Mutations in a minibinder against a DUF465 domain-containing protein from Cellvibrionaceae

Target sequence: MTRPNHAFSASLKGTEQLREKLIGEITRFERQLDALKASDEPVDFSMMQTYKELIHSRRDMLAQLPASF

Starting binder sequence: PTEKQKKQLEEVYKLERKARKDPKNIDKYHEELSGKVSAEEGIALMIALNKLIKEAEKDPGAEKELKQYKKGEKFLISFDKYLERQKVKEALN

The predicted pose of the binder on its target:
Amino acid sequence: MTRPNHAFSASLKGTEQLREKLIGEITRFERQLDALKASDEPVDFSMMQTYKELIHSRRDMLAQLPASF
Amino acid sequence: PTEKQKKQLEEVYKLERKARKDPKNIDKYHEELSGKVSAEEGIALMIALNKLIKEAEKDPGAEKELKQYKKGEKFLISFDKYLERQKVKEALN
């Protein structure tokens, strides 16, 4: 058979959808964190820490997913 | 916070109190919250509580509210971790 089996395709699709969502969330949270760092307002360390924890959680989840091709 | 968010926070506080009295079953209370608060709504509530905490820290008359907000924020952080674990389990079958 010249293609991967259909079970592989279905399983990979679910994992890839989650991977894309996690990367998107990380990108969004990183932009919020950068905006806080670049602000002329007093530094909001508590809000920065919240975004750092959200990013860390998503990176941990990415590490648990099977490797992509 | 919006009126919807205020109602959701009341559920957060209720379930946090139950979890504090029964900590070995915390995921039971996370699952109950998931029926009322989505993953994205939970993140929005964390952000809203962070702002409420900052305002309450400036108000010497808000000590009771500040304690409640901090407990709610901690519970929402653990809720977020719970939901992320469930998403991984579902993706891997």

All structures and outcomes here were predicted by a model, and none was measured in an experiment.

1. Binder Lys87 was mutated to Glu, and predicted affinity increased. The lysine, on the binder's fourth helix, had rested against target Leu18, close to the positive charge of target Lys21. Glutamate kept the leucine contact and formed a salt bridge with Lys21, so turning repulsion into attraction probably explained the gain. This variant became the current lead.

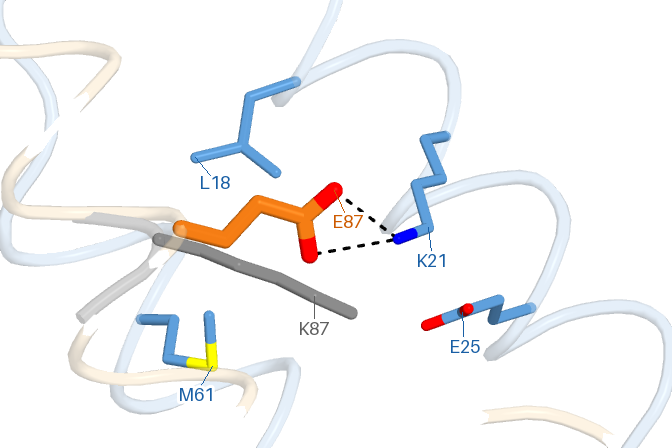
Binder Lys87 to Glu, with the old side chain gray, the new one orange, and target Leu18, Lys21, Glu25 and Met61 blue. These views use one predicted model apiece and draw its polar contacts as dashes; the text goes by what most predictions agree on, which may be fewer bonds.

2. Binder Glu84 to Val and Leu92 to Ile gave a variant expected to be a much stronger binder. Glu84 had paired with target Arg58 but also lay near the negative target Glu25. Valine gave up both charge interactions and stayed against target Met61, while binder Val88 gained contacts with target Leu18 and Leu65. Ile92 only grazed target Pro66, where leucine had packed. A less polar interface may have helped, though neither mutation was tested alone. Both were carried forward.

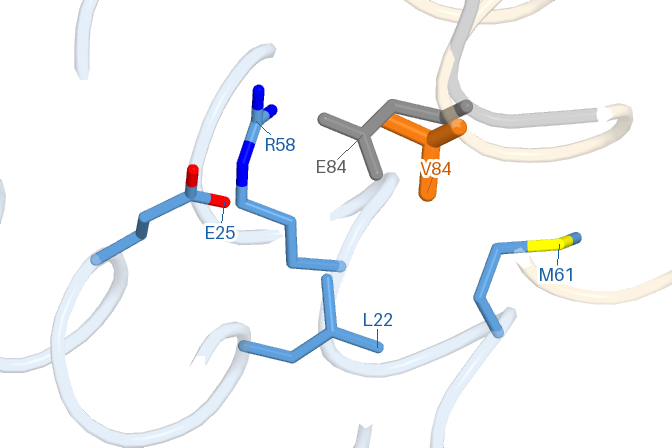
Binder Glu84 to Val, with target Leu22, Glu25, Arg58 and Met61.

3. Binder Asn50 to Tyr, on the third helix, was predicted to be severely damaging. Asparagine had hydrogen-bonded to target Ser46 and Thr50. Tyrosine bonded to target Asp44 instead, and binder Lys51 lost contact with target Met47. The large ring apparently could not replace a compact amide suited to the target's hydroxyl groups.

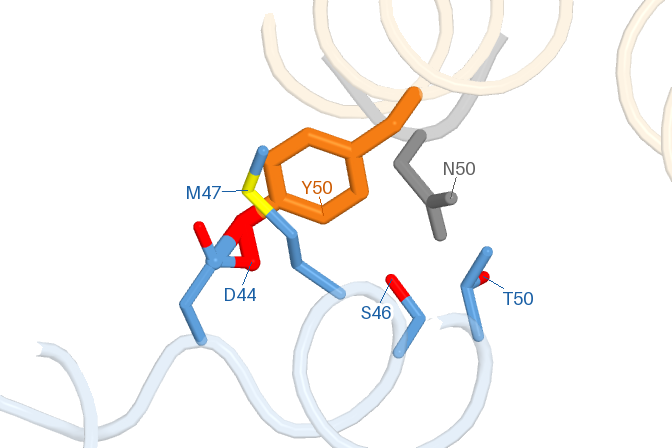
Binder Asn50 to Tyr, with target Asp44, Ser46, Met47 and Thr50.

4. With binder Asn50 to Val and Ala91 to Ser, the design was less likely to bind, by the model. Valine lay against target Ser46, Met47 and Thr50, but its side chain could make no hydrogen bonds. At binder position 91, packing on target Leu18 gave way to a backbone hydrogen bond with target Thr15. Either exchange could have been costly.

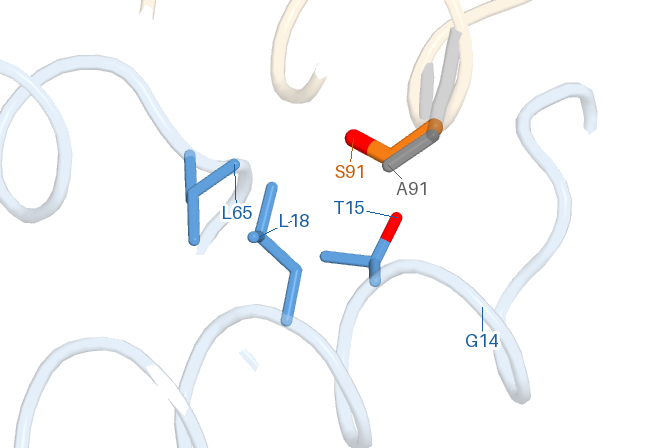
Binder Ala91 to Ser, beside target Gly14, Thr15, Leu18 and Leu65.

5. Binder Met46 to Lys together with Lys81 to Arg was inferior by the score. Lys46 formed a salt bridge with target Glu53, but Arg81 lost the one Lys81 had made, so the bridge merely changed hands. Methionine's contact with target Leu54 disappeared, as did the bond from binder Asn50 to target Ser46. These losses may have outweighed what the new lysine offered.

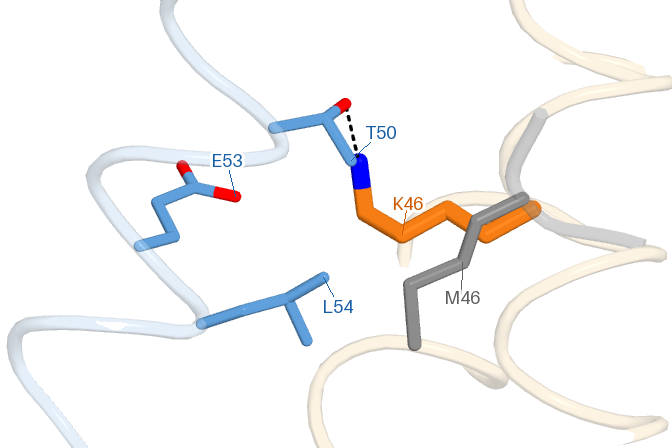
Binder Met46 to Lys, with target Thr50, Glu53 and Leu54.

6. Binder Glu40 was mutated to Met and Val88 to Leu, and predicted affinity decreased. Methionine removed a negative charge near target Glu25, but forfeited the salt bridge to target Arg28 and found no lasting partner. Leu88 kept target Met61 and Leu65 while trading Leu18 for Gln64. The missing bridge and the shifted packing were both plausible causes.

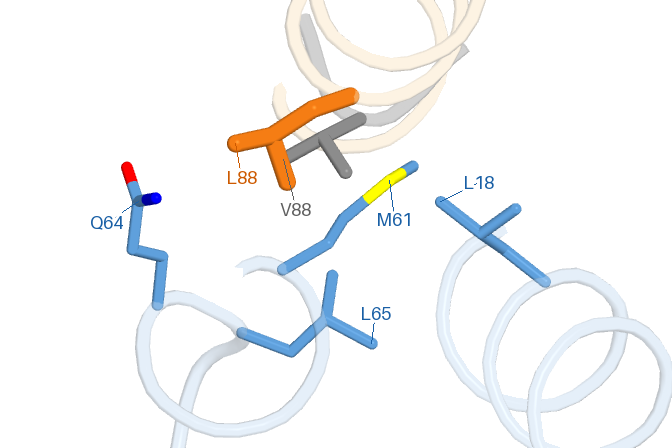
Binder Val88 to Leu, among target Leu18, Met61, Gln64 and Leu65.

7. Binder Lys54 to Arg was predicted to be tolerated, with no clear gain. Lysine had scarcely reached target Asp44, whereas arginine formed a salt bridge with it and a hydrogen bond to the backbone of target Pro42. The contacts did not explain why this brought no benefit, and the current lead kept its lysine.

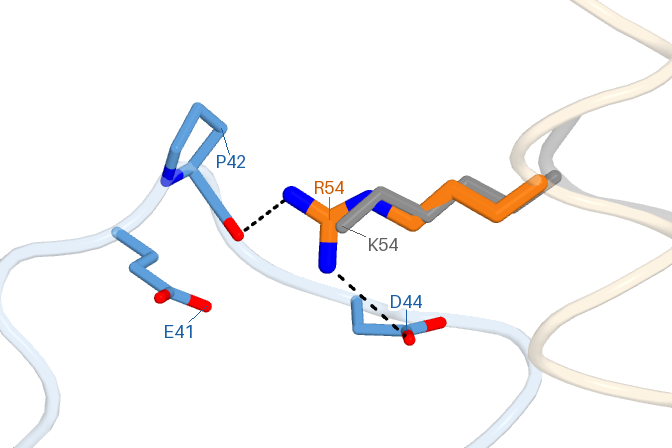
Binder Lys54 to Arg, with target Glu41, Pro42 and Asp44.

8. The variant carrying binder Ile43 to Thr and Arg85 to Ala was expected to be a weaker binder. Isoleucine had spanned target Phe29 and Leu54, while the smaller, more polar threonine reached only Phe29. Alanine retained little of arginine's contact with target Met61, and the bridge from binder Glu40 to target Arg28 also went. Thinner packing at either site was a likely contributor.

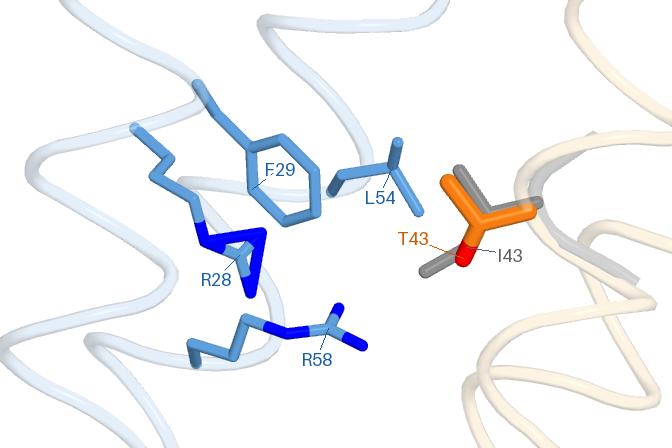
Binder Ile43 to Thr, with target Arg28, Phe29, Leu54 and Arg58.

9. Binder Val84 to Arg lowered predicted affinity. Arginine kept the contact with target Met61 and added a hydrogen bond to target Ser57, but placed a positive charge beside target Arg58. Binder Val88 also lost target Leu18. Lying near both Glu25 and Arg58 of the target, this position seemed poorly suited to either charge.

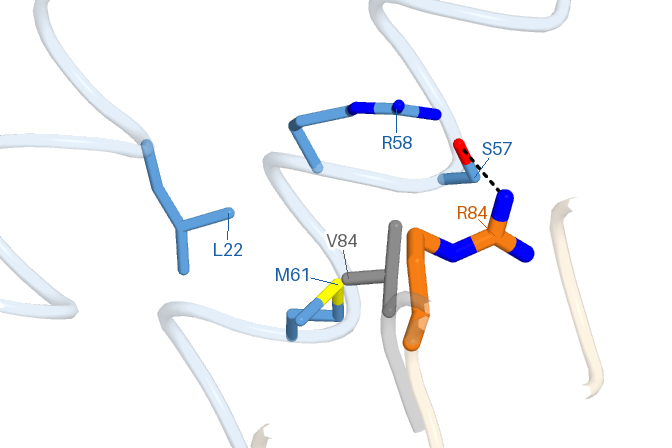
Binder Val84 to Arg, near target Leu22, Ser57, Arg58 and Met61.

10. Binder Met46 to Gln was about equal to the current lead by the score, and was not kept. Glutamine only brushed target Thr50 and Leu54, where methionine had packed, while binder Asn50 gained a bond to the backbone of target Ser46 and binder Lys54 paired with target Asp44. Methionine's packing was perhaps dispensable, or was offset by these gains.

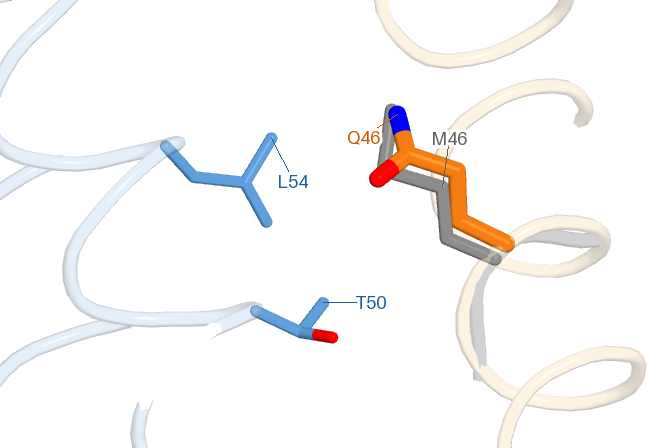
Binder Met46 to Gln, with target Thr50 and Leu54.

11. Binder Asn50 to Phe combined with Asp80 to Gln made the design far less likely to bind, by the model. The variant could not be placed reliably on the target, so its contacts were unknown. Chemically, phenylalanine could not supply asparagine's hydrogen bonds to target Ser46 and Thr50, and neutral glutamine could not replace aspartate's salt bridge to target Arg58.

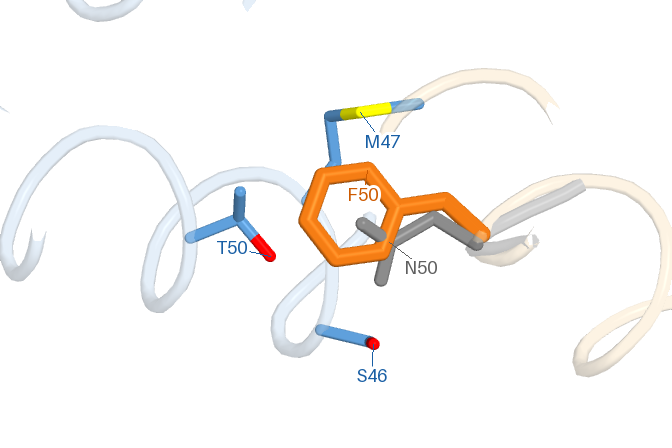
Binder Asn50 to Phe, laid onto the current lead's pose, with target Ser46, Met47 and Thr50.

12. Binder Val84 to Tyr was predicted to be damaging. Valine had touched only target Met61, whereas tyrosine also reached target Leu18, Leu22 and Arg58 and hydrogen-bonded to target Glu25. Binder Asp80 lost its packing on target Leu54, but that had happened without penalty in variant 10. The contacts thus left the result unexplained, though the ring may have been too bulky.

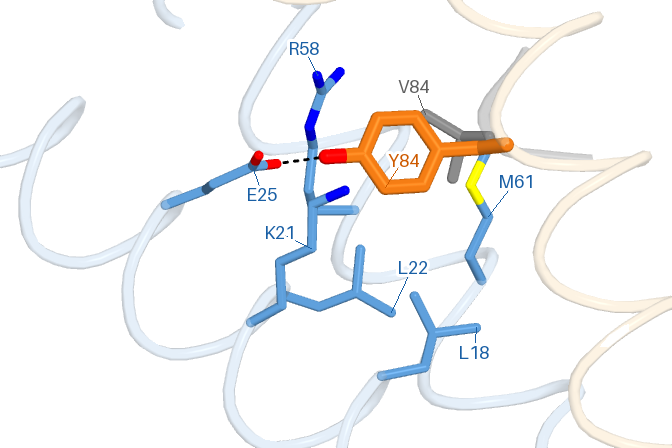
Binder Val84 to Tyr, among target Leu18, Leu22, Glu25, Arg58 and Met61.

13. Binder Met46 was mutated to Trp and Ile92 to Gln, and predicted affinity decreased sharply. Tryptophan left target Leu54 and lay against target Met47, Thr50 and Tyr51, while binder Asn50 and Glu73 both lost their hydrogen bonds to target Thr50. Gln92 bonded to the backbone of target Gln64, which isoleucine had only grazed. The large ring may have disturbed its polar neighbours, but a cost from Gln92 could not be excluded.

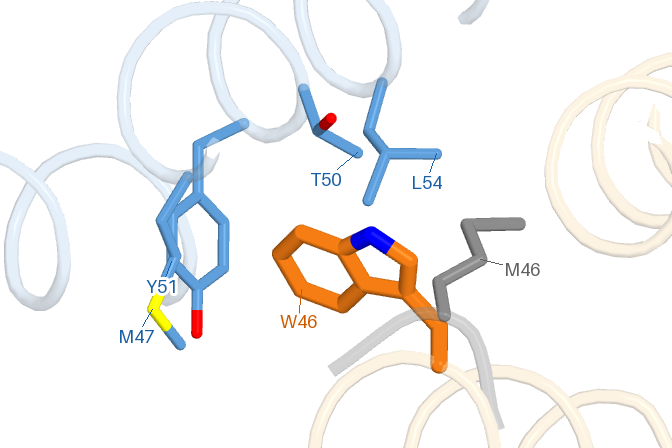
Binder Met46 to Trp, with target Met47, Thr50, Tyr51 and Leu54.

14. Binder Ile47 to Ser with Asn50 to Thr was far inferior by the score. Serine gave up isoleucine's hydrophobic contact with target Met47, and binder Lys51 lost that partner too. Threonine still touched target Met47 but, although polar, did not reproduce asparagine's hydrogen bonds. Losing packing and bonding on adjacent helical turns probably loosened this end of the interface.

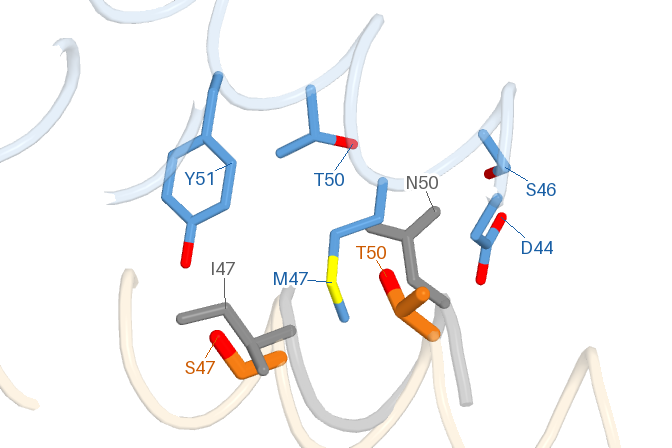
Binder Asn50 to Thr and Ile47 to Ser, with target Asp44, Ser46, Met47, Thr50 and Tyr51.

15. Binder Gln8 to Leu left predicted affinity essentially unchanged. Neither side chain at this site on the first helix made a lasting contact with the target, which fitted the lack of effect. The mutation was not carried forward.

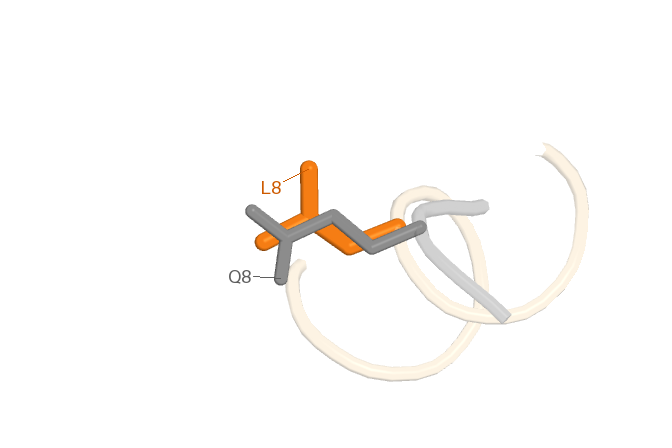
Binder Gln8 to Leu, with no target residue near enough to be shown.

16. Binder Glu73 to Leu together with Val84 to Leu was predicted to be advantageous. Leu73 gave up glutamate's hydrogen bond to target Thr50 and only skimmed the surface. Leu84 extended the packing from target Met61 to Ser57 and Arg58, and binder Asn50 gained a bond to the backbone of target Met47. Leucine at 84 may have filled the site better without a charge or a ring, but the two mutations were not separated. Both were kept.

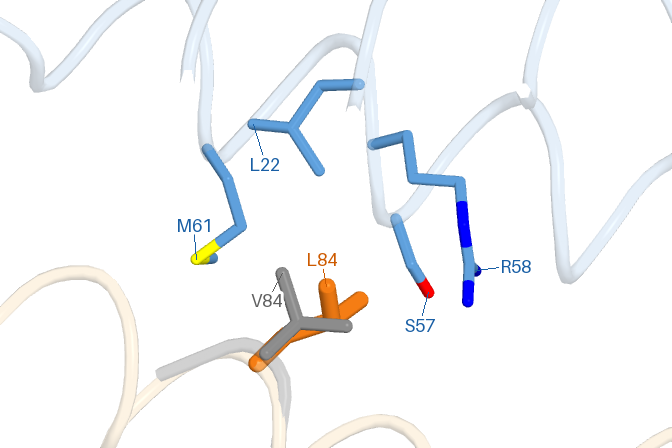
Binder Val84 to Leu, with target Leu22, Ser57, Arg58 and Met61.

Variant 16 was the best overall and was expected to be a much stronger binder than the start. It differed from the start by Glu73 to Leu, Glu84 to Leu, Lys87 to Glu and Leu92 to Ile.

Final binder sequence: PTEKQKKQLEEVYKLERKARKDPKNIDKYHEELSGKVSAEEGIALMIALNKLIKEAEKDPGAEKELKQYKKGLKFLISFDKYLLRQEVKEAIN

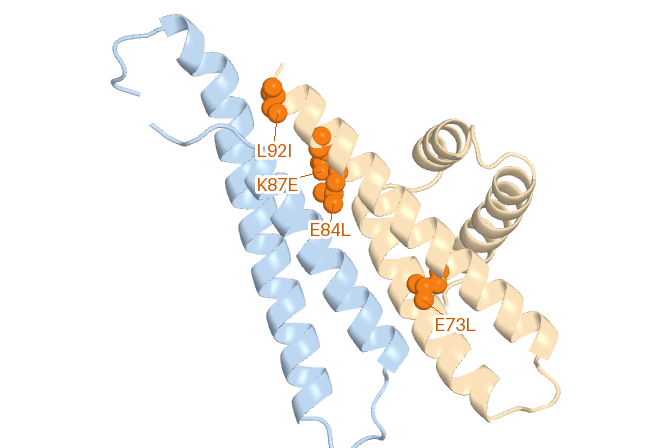
The final complex, with the target pale blue, the binder pale orange and side chains that differ from the start as orange spheres.

On the binder's fourth helix, the predictions favored a negative charge at 87 facing target Lys21, and a medium-sized aliphatic residue at 84 against target Met61. The best design also retained Val88 and Ala91 against hydrophobic target residues, and Asp80 and Lys81 paired with target Arg58 and Glu53, although these binder positions were only changed in double mutants.

On the third helix, the predictions favored Asn50, bonded to target Ser46 and Thr50, since every variant replacing it fared worse. Double mutants also suggested keeping binder Ile43 and Ile47 for hydrophobic packing and Glu40 for its bridge to target Arg28. The model disfavored aromatic rings at binder positions 50 and 84, a charge at 84, and possibly lysine or tryptophan at 46, where glutamine was tolerated.